The target is a nucleotidyltransferase from an unclassified Nitratiruptor.

Target sequence: MLAKRLKHYFYEADIHIGKIQRAKKVLKEVMPLKSLKLEEKYLDKLDILAFRFAKLQDLLGEKIFRNILEYSGYPVDGKRFVEILAELEKEKFLDVDSWIELRKYRNFLAHEYPHEEELRIEAINFIFENSDYLTEITKKLEKYYHEIESSGN

Starting nanobody, numbered sequentially along the chain: QVQLQESGGGLVQAGGSLRLSCAASGNTDDIVASGWYRQAPGKEREFVASITRYGSTYYADSVKGRFTISRDNAKNTVYLQMNSLKPEDTAVYYCAVAEFSGRLRRYEFDYWGQGTQVTVSS

Here is the predicted structure of the unmutated complex.
């Protein structure tokens, strides 16, 4: 049950990662952005990058983090999200301050701020430069999942 | 511990090419980025190029279009192909790698090679 759920979550995460990486290959031609006056093909890829980055971060934070710790034997019942992050940091999967910084930019992209084009460009450039952070967390956790699975009695 | 060994430096005429290699050994499983820096006499060390584990590449403006960074995961080796070399490219070139620490570390490399001299004559 738990192992099958995690397998599904990692499959979904890999889909998001693939779409992020494909969008970044095209976007590399115009990065770092100076304006949003771009051909439609680049605007489409920016939308894909933002959407898939947000989906990957949500999948990690809302599903994978708690489930992988439970699968490893950590007692997750009653733990708040901050405690889940602290345990993952203790195990060297992430840094809490780095996670929070990425979440701020992800939240900024999810909310329209009138007359904030320069900040939107900054957030896009930041996400473009830092999306591999989520990919690395995902891959380390997926490796850990397989290590637990192969040692399961 | 990671150990880095650069090779491929030397003397070349302006307009020529060189290919630098950086072989990594030791505990390389957590290396997430590799890069090249250079330092000319009397100058601060400056960024040249980097490549992530997932193939994303970054270049200093002064080398874009002339230098290409690549890697061979099977050999744990990173390459810098340097074309259209100019006298101002003369420097000691250092290989560097970063391990995943859980932090955003765009500019912090953990291990450095001893450097290889590149000299471009006019």
């Amino acid at each position: 049950m738990l192992a099958k759920r995690l397998k599904h979550y990692f499959y979904e995460a890999d889909i998001h990662i693939g779409k992020i990486q494909r969008a970044k290959k095209v976007l590399k031609e115009v990065m770092p952005l100076k304006s949003l006056k771009l051909e439609e093909k680049y605007l489409d890829k920016l939308d894909i990058l933002a959407f898939r980055f947000a989906k990957l971060q949500d999948l990690l934070g809302e599903k994978i983090f708690r489930n992988i710790l439970e699968y490893s034997g950590y007692p997750v019942d009653g733990k708040r999200f901050v405690e889940i992050l602290a345990e993952l940091e203790k195990e060297k999967f992430l840094d809490v301050d780095s996670w929070i910084e990425l979440r701020k930019y992800r939240n900024f992209l999810a909310h329209e701020y009138p007359h904030e084009e320069e900040l939107r460009i900054e957030a896009i450039n930041f996400i473009f430069e830092n999306s591999d952070y989520l990919t690395e967390i995902t891959k380390k956790l997926e490796k850990y999942y397989h290590e637990i699975e192969s040692s399961g009695n | 511990q990671v150990q880095l060994q650069e090779s491929g430096g030397g003397l070349v005429q302006a307009g020529g090419s060189l290919r630098l290699s950086c072989a990594a050994s030791g505990n390389t499983d957590d290396i997430v980025a590799s890069g090249w820096y250079r330092q000319a006499p009397g100058k601060e060390r400056e960024f040249v190029a980097s490549i992530t584990r997932y193939g994303s590449t970054y270049y200093a403006d002064s080398v874009k279009g002339r230098f290409t960074i690549s890697r061979d995961n099977a050999k744990n080796t990173v390459y810098l192909q340097m074309n259209s070399l100019k006298p101002e490219d003369t420097a000691v070139y250092y290989c560097a790698v970063a391990e995943f620490s859980g932090r955003l570390r765009r500019y912090e490399f953990d291990y450095w090679g001893q450097g290889t001299q590149v000299t471009v004559s006019s």

All structures and outcomes here are computed predictions, and none has been tested by experiment.

## Variant 1

The binder takes Ser56 to Thr in CDR2 and Arg105 to Phe in CDR3. Ser56 only grazes target Lys24 and Asp132, and Arg105 has no lasting contact. The variant is predicted to associate less readily than the starting nanobody, which remains the working design. No reliable pose emerges to explain the decline.

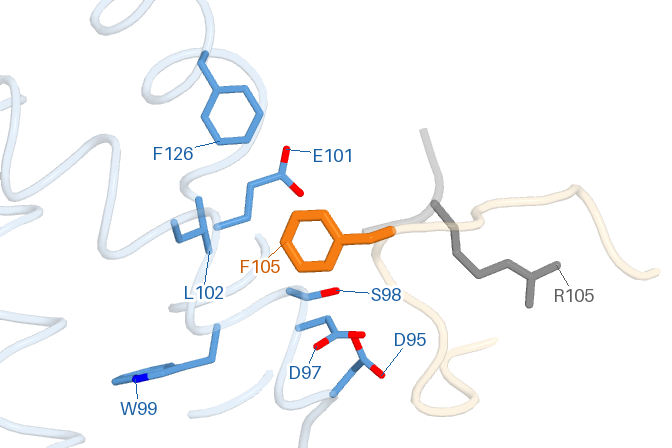
Arg105 to Phe, overlaid on the earlier pose near target Ser98, Glu101 and Leu102, with the old side chain gray, the new one orange and target residues blue. Here and below, any dashes link polar atoms that lie close in one sampled model; the text goes by what most predictions agree on, which may be fewer bonds.

## Variant 2

This variant tries Arg53 to Val, Tyr58 to Val and Leu104 to Ile. In CDR2, Arg53 forms a salt bridge with target Glu136 and Tyr58 brushes Glu129. In CDR3, Leu104 nestles among target Ser98, Leu102, Asn130 and Tyr133, its backbone hydrogen-bonded to Ser98. Modelled binding drops. The pose is uncertain, but valine cannot form a salt bridge, which may contribute.

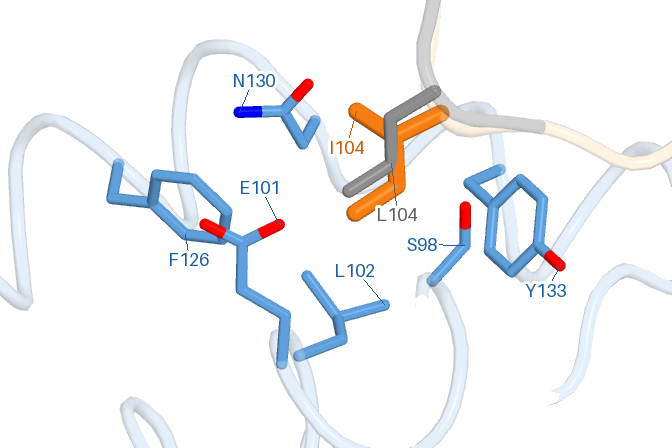
Leu104 to Ile among target Ser98, Leu102, Asn130 and Tyr133.

## Variant 3

Ser56 to Thr, beside target Lys24, and Leu104 to Ile, against target Leu102 and Tyr133, join Asp110 to Ser at a CDR3 position without steady contact. Together they lower predicted affinity, and the binder cannot be placed reliably. Isoleucine, shared with the previous variant, branches near the backbone and may fit the leucine site poorly.

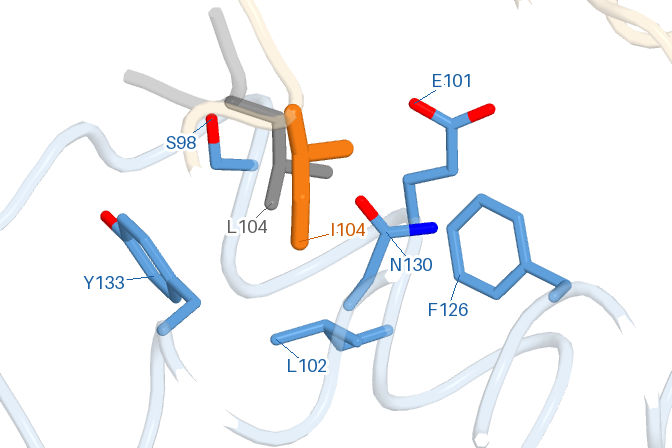
Leu104 to Ile beside target Leu102, Phe126 and Tyr133.

## Variant 4

The substitutions are Val32 to His in CDR1, Arg53 to Lys in CDR2 and Phe100 to Trp in CDR3. All three old residues meet target Glu136, and Phe100 also lies against Tyr133 and Lys140 along that helix. One would expect this variant to bind far more tightly, and it becomes the working design.

His32 adds a hydrogen bond to target Glu136, Lys53 keeps the salt bridge, and Trp100 extends its packing to target Ile137. Binder Ser56 gains hydrogen bonds to target Lys24 and Asp132, while binder Thr57 loses its bond to target Lys28. The larger indole plausibly covers the helix better, though the credit cannot be divided.

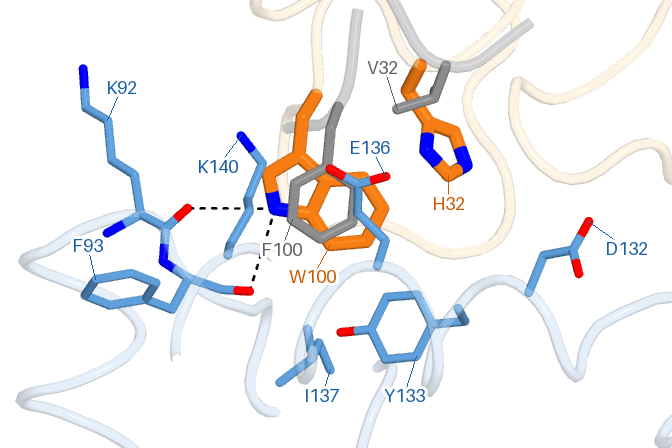
Phe100 to Trp and Val32 to His near target Tyr133, Glu136, Ile137 and Lys140.

## Variant 5

The binder receives Tyr54 to His, Gly55 to Gln and Arg103 to Gln. In CDR2, Tyr54 lies across target Asp132, Thr135, Glu136 and Lys139 and hydrogen-bonds to Glu136, while Gly55 has no regular partner. In CDR3, Arg103 rests on target Asp95 and forms a salt bridge with it. The predicted outcome for binding is a decline.

His54 keeps the hydrogen bond but packs only against target Asp132 and Thr135, Gln55 gains no contact, and Gln103 touches target Asp95 without pairing charges. Binder Asp30 also loses its salt bridge to target Lys140. Reduced packing and charge pairing may both matter.

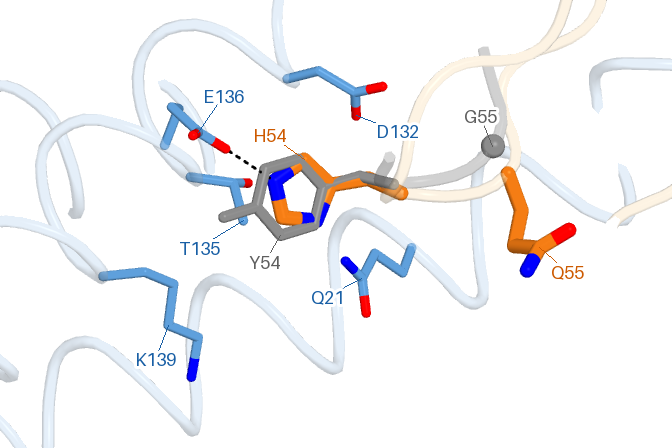
Tyr54 to His and Gly55 to Gln near target Asp132, Thr135, Glu136 and Lys139.

## Variant 6

Ser56 to Tyr replaces a hydrogen-bond partner of target Lys24 and Asp132, and Arg103 to Ile replaces the charge facing target Asp95. Adding these should make binding far weaker. No dependable pose results. The ring may be too bulky at position 56, and isoleucine offers aspartate no polar group.

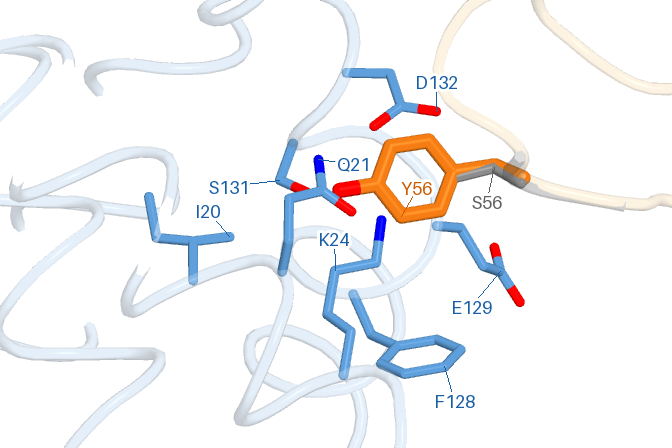
Ser56 to Tyr, overlaid on the earlier pose near target Lys24 and Asp132.

## Variant 7

Tyr58 to Pro accompanies Arg103 to Asn. In the working design, Tyr58 leans on target Glu129 and hydrogen-bonds to its backbone, while Arg103 pairs with target Asp95. The variant is predicted to associate far less readily, and its placement is unresolved. Proline lacks the ring hydroxyl and may distort the backbone, while asparagine is short and neutral.

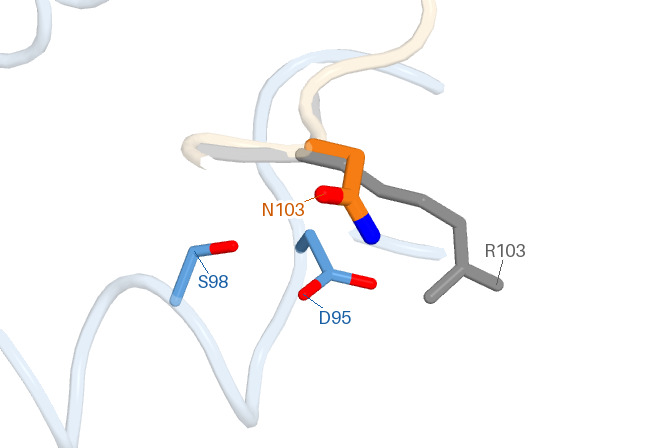
Arg103 to Asn near target Asp95 and Ser98.

## Variant 8

This variant tries Tyr54 to Asn, Gly102 to Trp and Arg103 to Phe. Tyr54 covers the target helix around Thr135, Arg103 pairs with target Asp95, and the Gly102 backbone hydrogen-bonds to target Tyr133 and the Asp95 backbone. Modelled binding drops sharply, with no trustworthy pose. Among several possible causes, tryptophan may block the close approach that glycine allows.

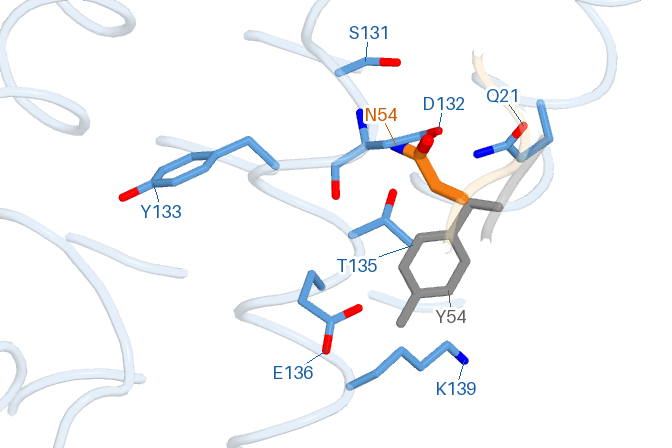
Tyr54 to Asn, overlaid on the earlier pose near target Asp132, Thr135 and Glu136.

## Variant 9

CDR3 takes Trp100 to Phe, Arg103 to Tyr and Arg105 to Gly. Trp100 covers target Tyr133, Glu136, Ile137 and Lys140, Arg103 meets target Asp95, and Arg105 has no steady partner. These substitutions greatly lower predicted affinity. The new contacts are unknown, but a smaller ring, less positive charge and a looser loop could each contribute.

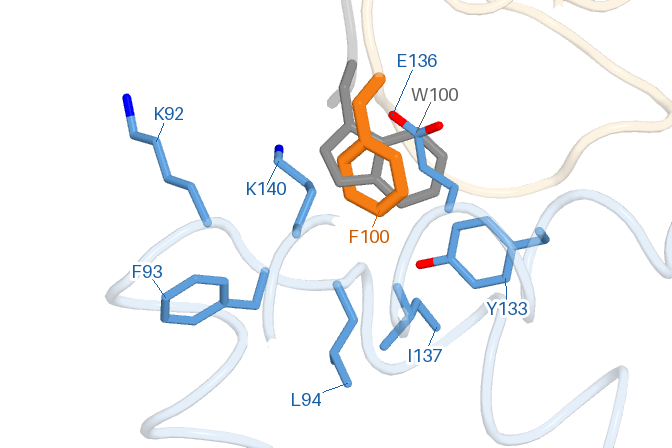
Trp100 to Phe near target Tyr133, Ile137 and Lys140.

## Variant 10

Asp29 to Phe, at a CDR1 position without lasting contact, joins Tyr54 to Thr and Arg103 to Tyr, which replace partners of target Glu136 and Asp95 respectively. One would expect this variant to bind far more weakly than the working design. It finds no convincing pose, perhaps because CDR2 and CDR3 lose their grip together.

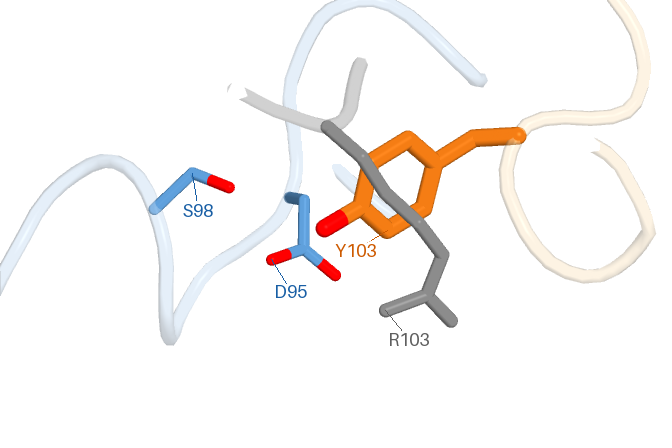
Arg103 to Tyr, overlaid on the earlier pose near target Asp95 and Ser98.

## Variant 11

The binder receives Tyr54 to Thr and Tyr58 to Asn. These CDR2 tyrosines supply packing and hydrogen bonds at target Glu136 and Glu129 respectively. The predicted outcome for binding is a steep decline, and the pose is unsettled. With CDR3 untouched, this suggests that at least one tyrosine provides reach or surface that a small polar residue cannot.

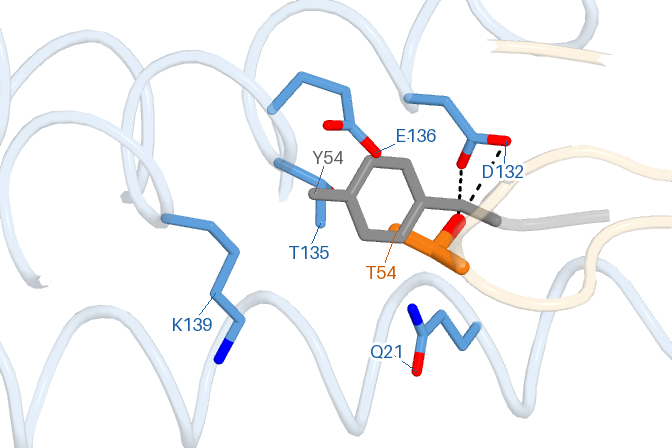
Tyr54 to Thr near target Asp132, Thr135 and Glu136.

## Variant 12

His32 to Val restores the starting residue, alongside Ser56 to Thr. His32 touches and hydrogen-bonds to target Glu136, and Ser56 bonds to target Lys24 and Asp132. Adding these should make binding far tighter, and the variant becomes the working design.

Val32 keeps the packing without the hydrogen bond. Thr56 retains serine's bonds and also packs against target Lys24, plausibly through its extra methyl group. Binder Arg103 loses its salt bridge to target Asp95, so that bridge appears dispensable here. Thr56 also occurs in the unfavorable variants 1 and 3, so either its value depends on the accompanying residues or Val32 supplies much of the gain.

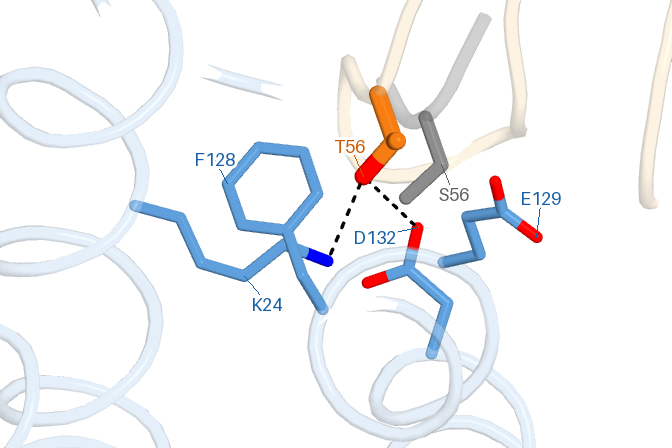
Ser56 to Thr near target Lys24 and Asp132.

## Variant 13

The substitutions are Thr52 to Tyr, Lys53 to Arg and Leu104 to Met. In CDR2, Thr52 hydrogen-bonds to target Asp132 and Lys53 pairs with Glu136. Leu104 sits among target Ser98, Leu102, Phe126, Asn130 and Tyr133. The variant is predicted to associate far less readily.

Tyr52 only skims target Asp132, although the binder's Thr56 backbone gains a bond there. Arg53 keeps the salt bridge and packs against target Glu136 but approaches the positive Lys140, and Met104 also reaches target Glu101. The lost Thr52 bond and charge repulsion are plausible costs.

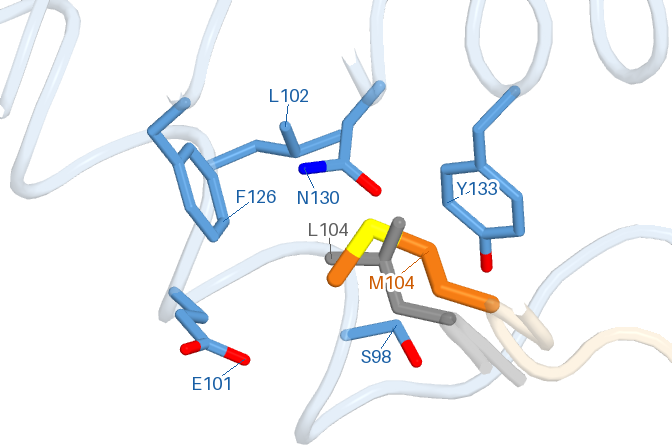
Leu104 to Met among target Glu101, Leu102, Phe126 and Tyr133.

## Variant 14

This variant tries Trp100 to Phe and Arg103 to Lys. Trp100 now hydrogen-bonds to the backbone of target Lys92 besides covering the helix, and Arg103 rests on target Asp95. Modelled binding drops. Lys103 preserves its contact, whereas Phe100 loses target Lys92 and Ile137. The ring is the likelier cause, since phenylalanine is smaller and lacks the indole NH donor.

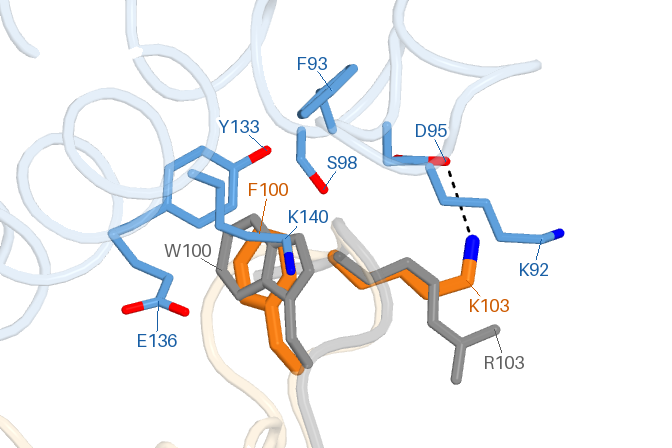
Trp100 to Phe and Arg103 to Lys near target Lys92, Asp95 and Tyr133.

## Variant 15

Val32 to Leu lengthens a side chain touching target Glu136, and Leu104 to Met lengthens one among target Leu102, Phe126 and Tyr133. The pair lowers predicted affinity. Yet Leu32 keeps its contact, Met104 adds target Glu101, and binder Arg103 regains its salt bridge to target Asp95. The contacts do not explain the loss.

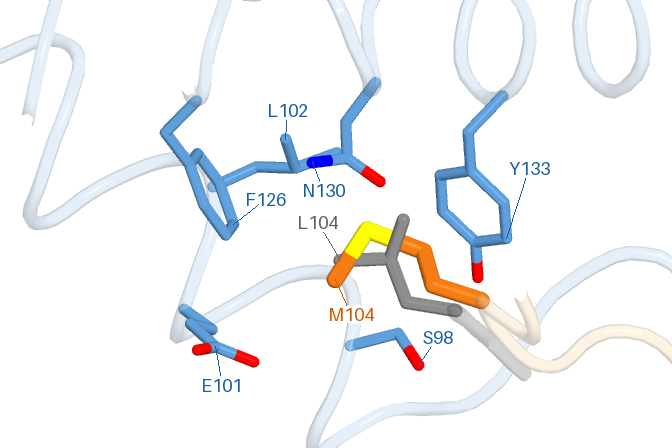
Leu104 to Met near target Ser98, Glu101 and Leu102.

## Variant 16

Lys53 to Val replaces the salt-bridge partner of target Glu136, and Gly102 to Asn adds a side chain where the binder's backbone bonds to target Asp95 and Tyr133. One would expect this variant to bind far more weakly. No credible pose emerges, and lost charge pairing, crowding at position 102, or both may be responsible.

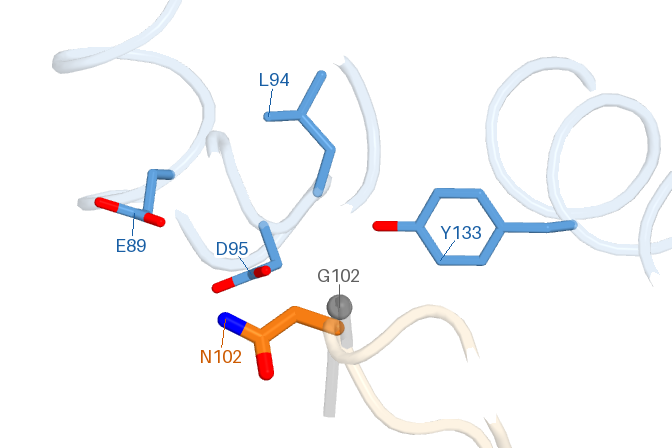
Gly102 to Asn near target Leu94, Asp95 and Tyr133.

## Variant 17

CDR3 receives Trp100 to Phe and Phe109 to Tyr. Trp100 spans target Lys92 and the helix around Ile137, while Phe109 has no regular contact. The predicted outcome for binding is a decline. Phe100 picks up target Phe93 but again loses Lys92 and Ile137, Tyr109 remains unengaged, and binder Arg106 loses its salt bridge to target Glu129. The repeated pattern suggests a preference for tryptophan.

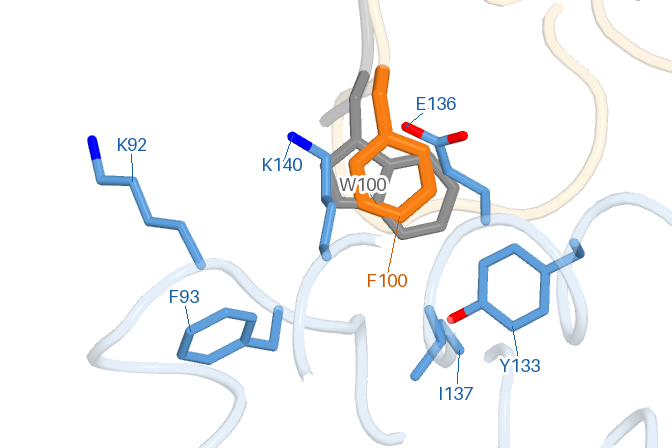
Trp100 to Phe near target Lys92, Phe93 and Ile137.

## What the predictions favor

The best design is variant 12, which carries Arg53 to Lys, Ser56 to Thr and Phe100 to Trp. It is predicted to bind far better than the start, with moderate confidence in the modelled interface.

Final sequence: QVQLQESGGGLVQAGGSLRLSCAASGNTDDIVASGWYRQAPGKEREFVASITKYGTTYYADSVKGRFTISRDNAKNTVYLQMNSLKPEDTAVYYCAVAEWSGRLRRYEFDYWGQGTQVTVSS

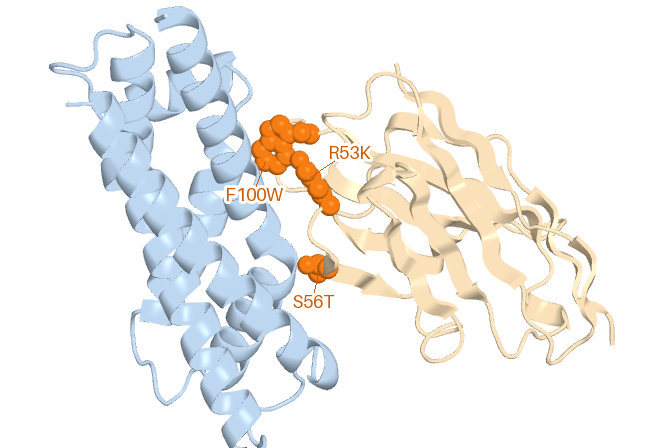
The final complex, with the target pale blue, the binder pale orange and side chains that differ from the start as orange spheres.

The predictions favor a binder that covers the target's helical surface from Glu129 to Lys140 and reaches the loop at Lys92 to Asp95. In CDR3, that means tryptophan at 100 for broad packing and a hydrogen bond, glycine at 102 for close backbone contact, and leucine at 104 against target Leu102, Phe126 and Tyr133. Arginine is the safest choice at 103: every variant replacing it fares worse, although its salt bridge is absent from the best design.

In CDR2, the favored residues are small hydroxyl-bearing threonines at 52 and 56 facing target Asp132, lysine at 53 facing target Glu136, and tyrosines at 54 and 58. Elsewhere, a compact Val32 rests on target Glu136, while binder Asp30 and Arg106 complement the charges of target Lys140 and Glu129.

The predictions disfavor bulky rings at binder positions 52 and 56, valine at 53, smaller residues at 54, 58 and 100, a side chain at 102, and isoleucine or methionine at 104. Because every variant combines substitutions, each of these preferences remains an inference.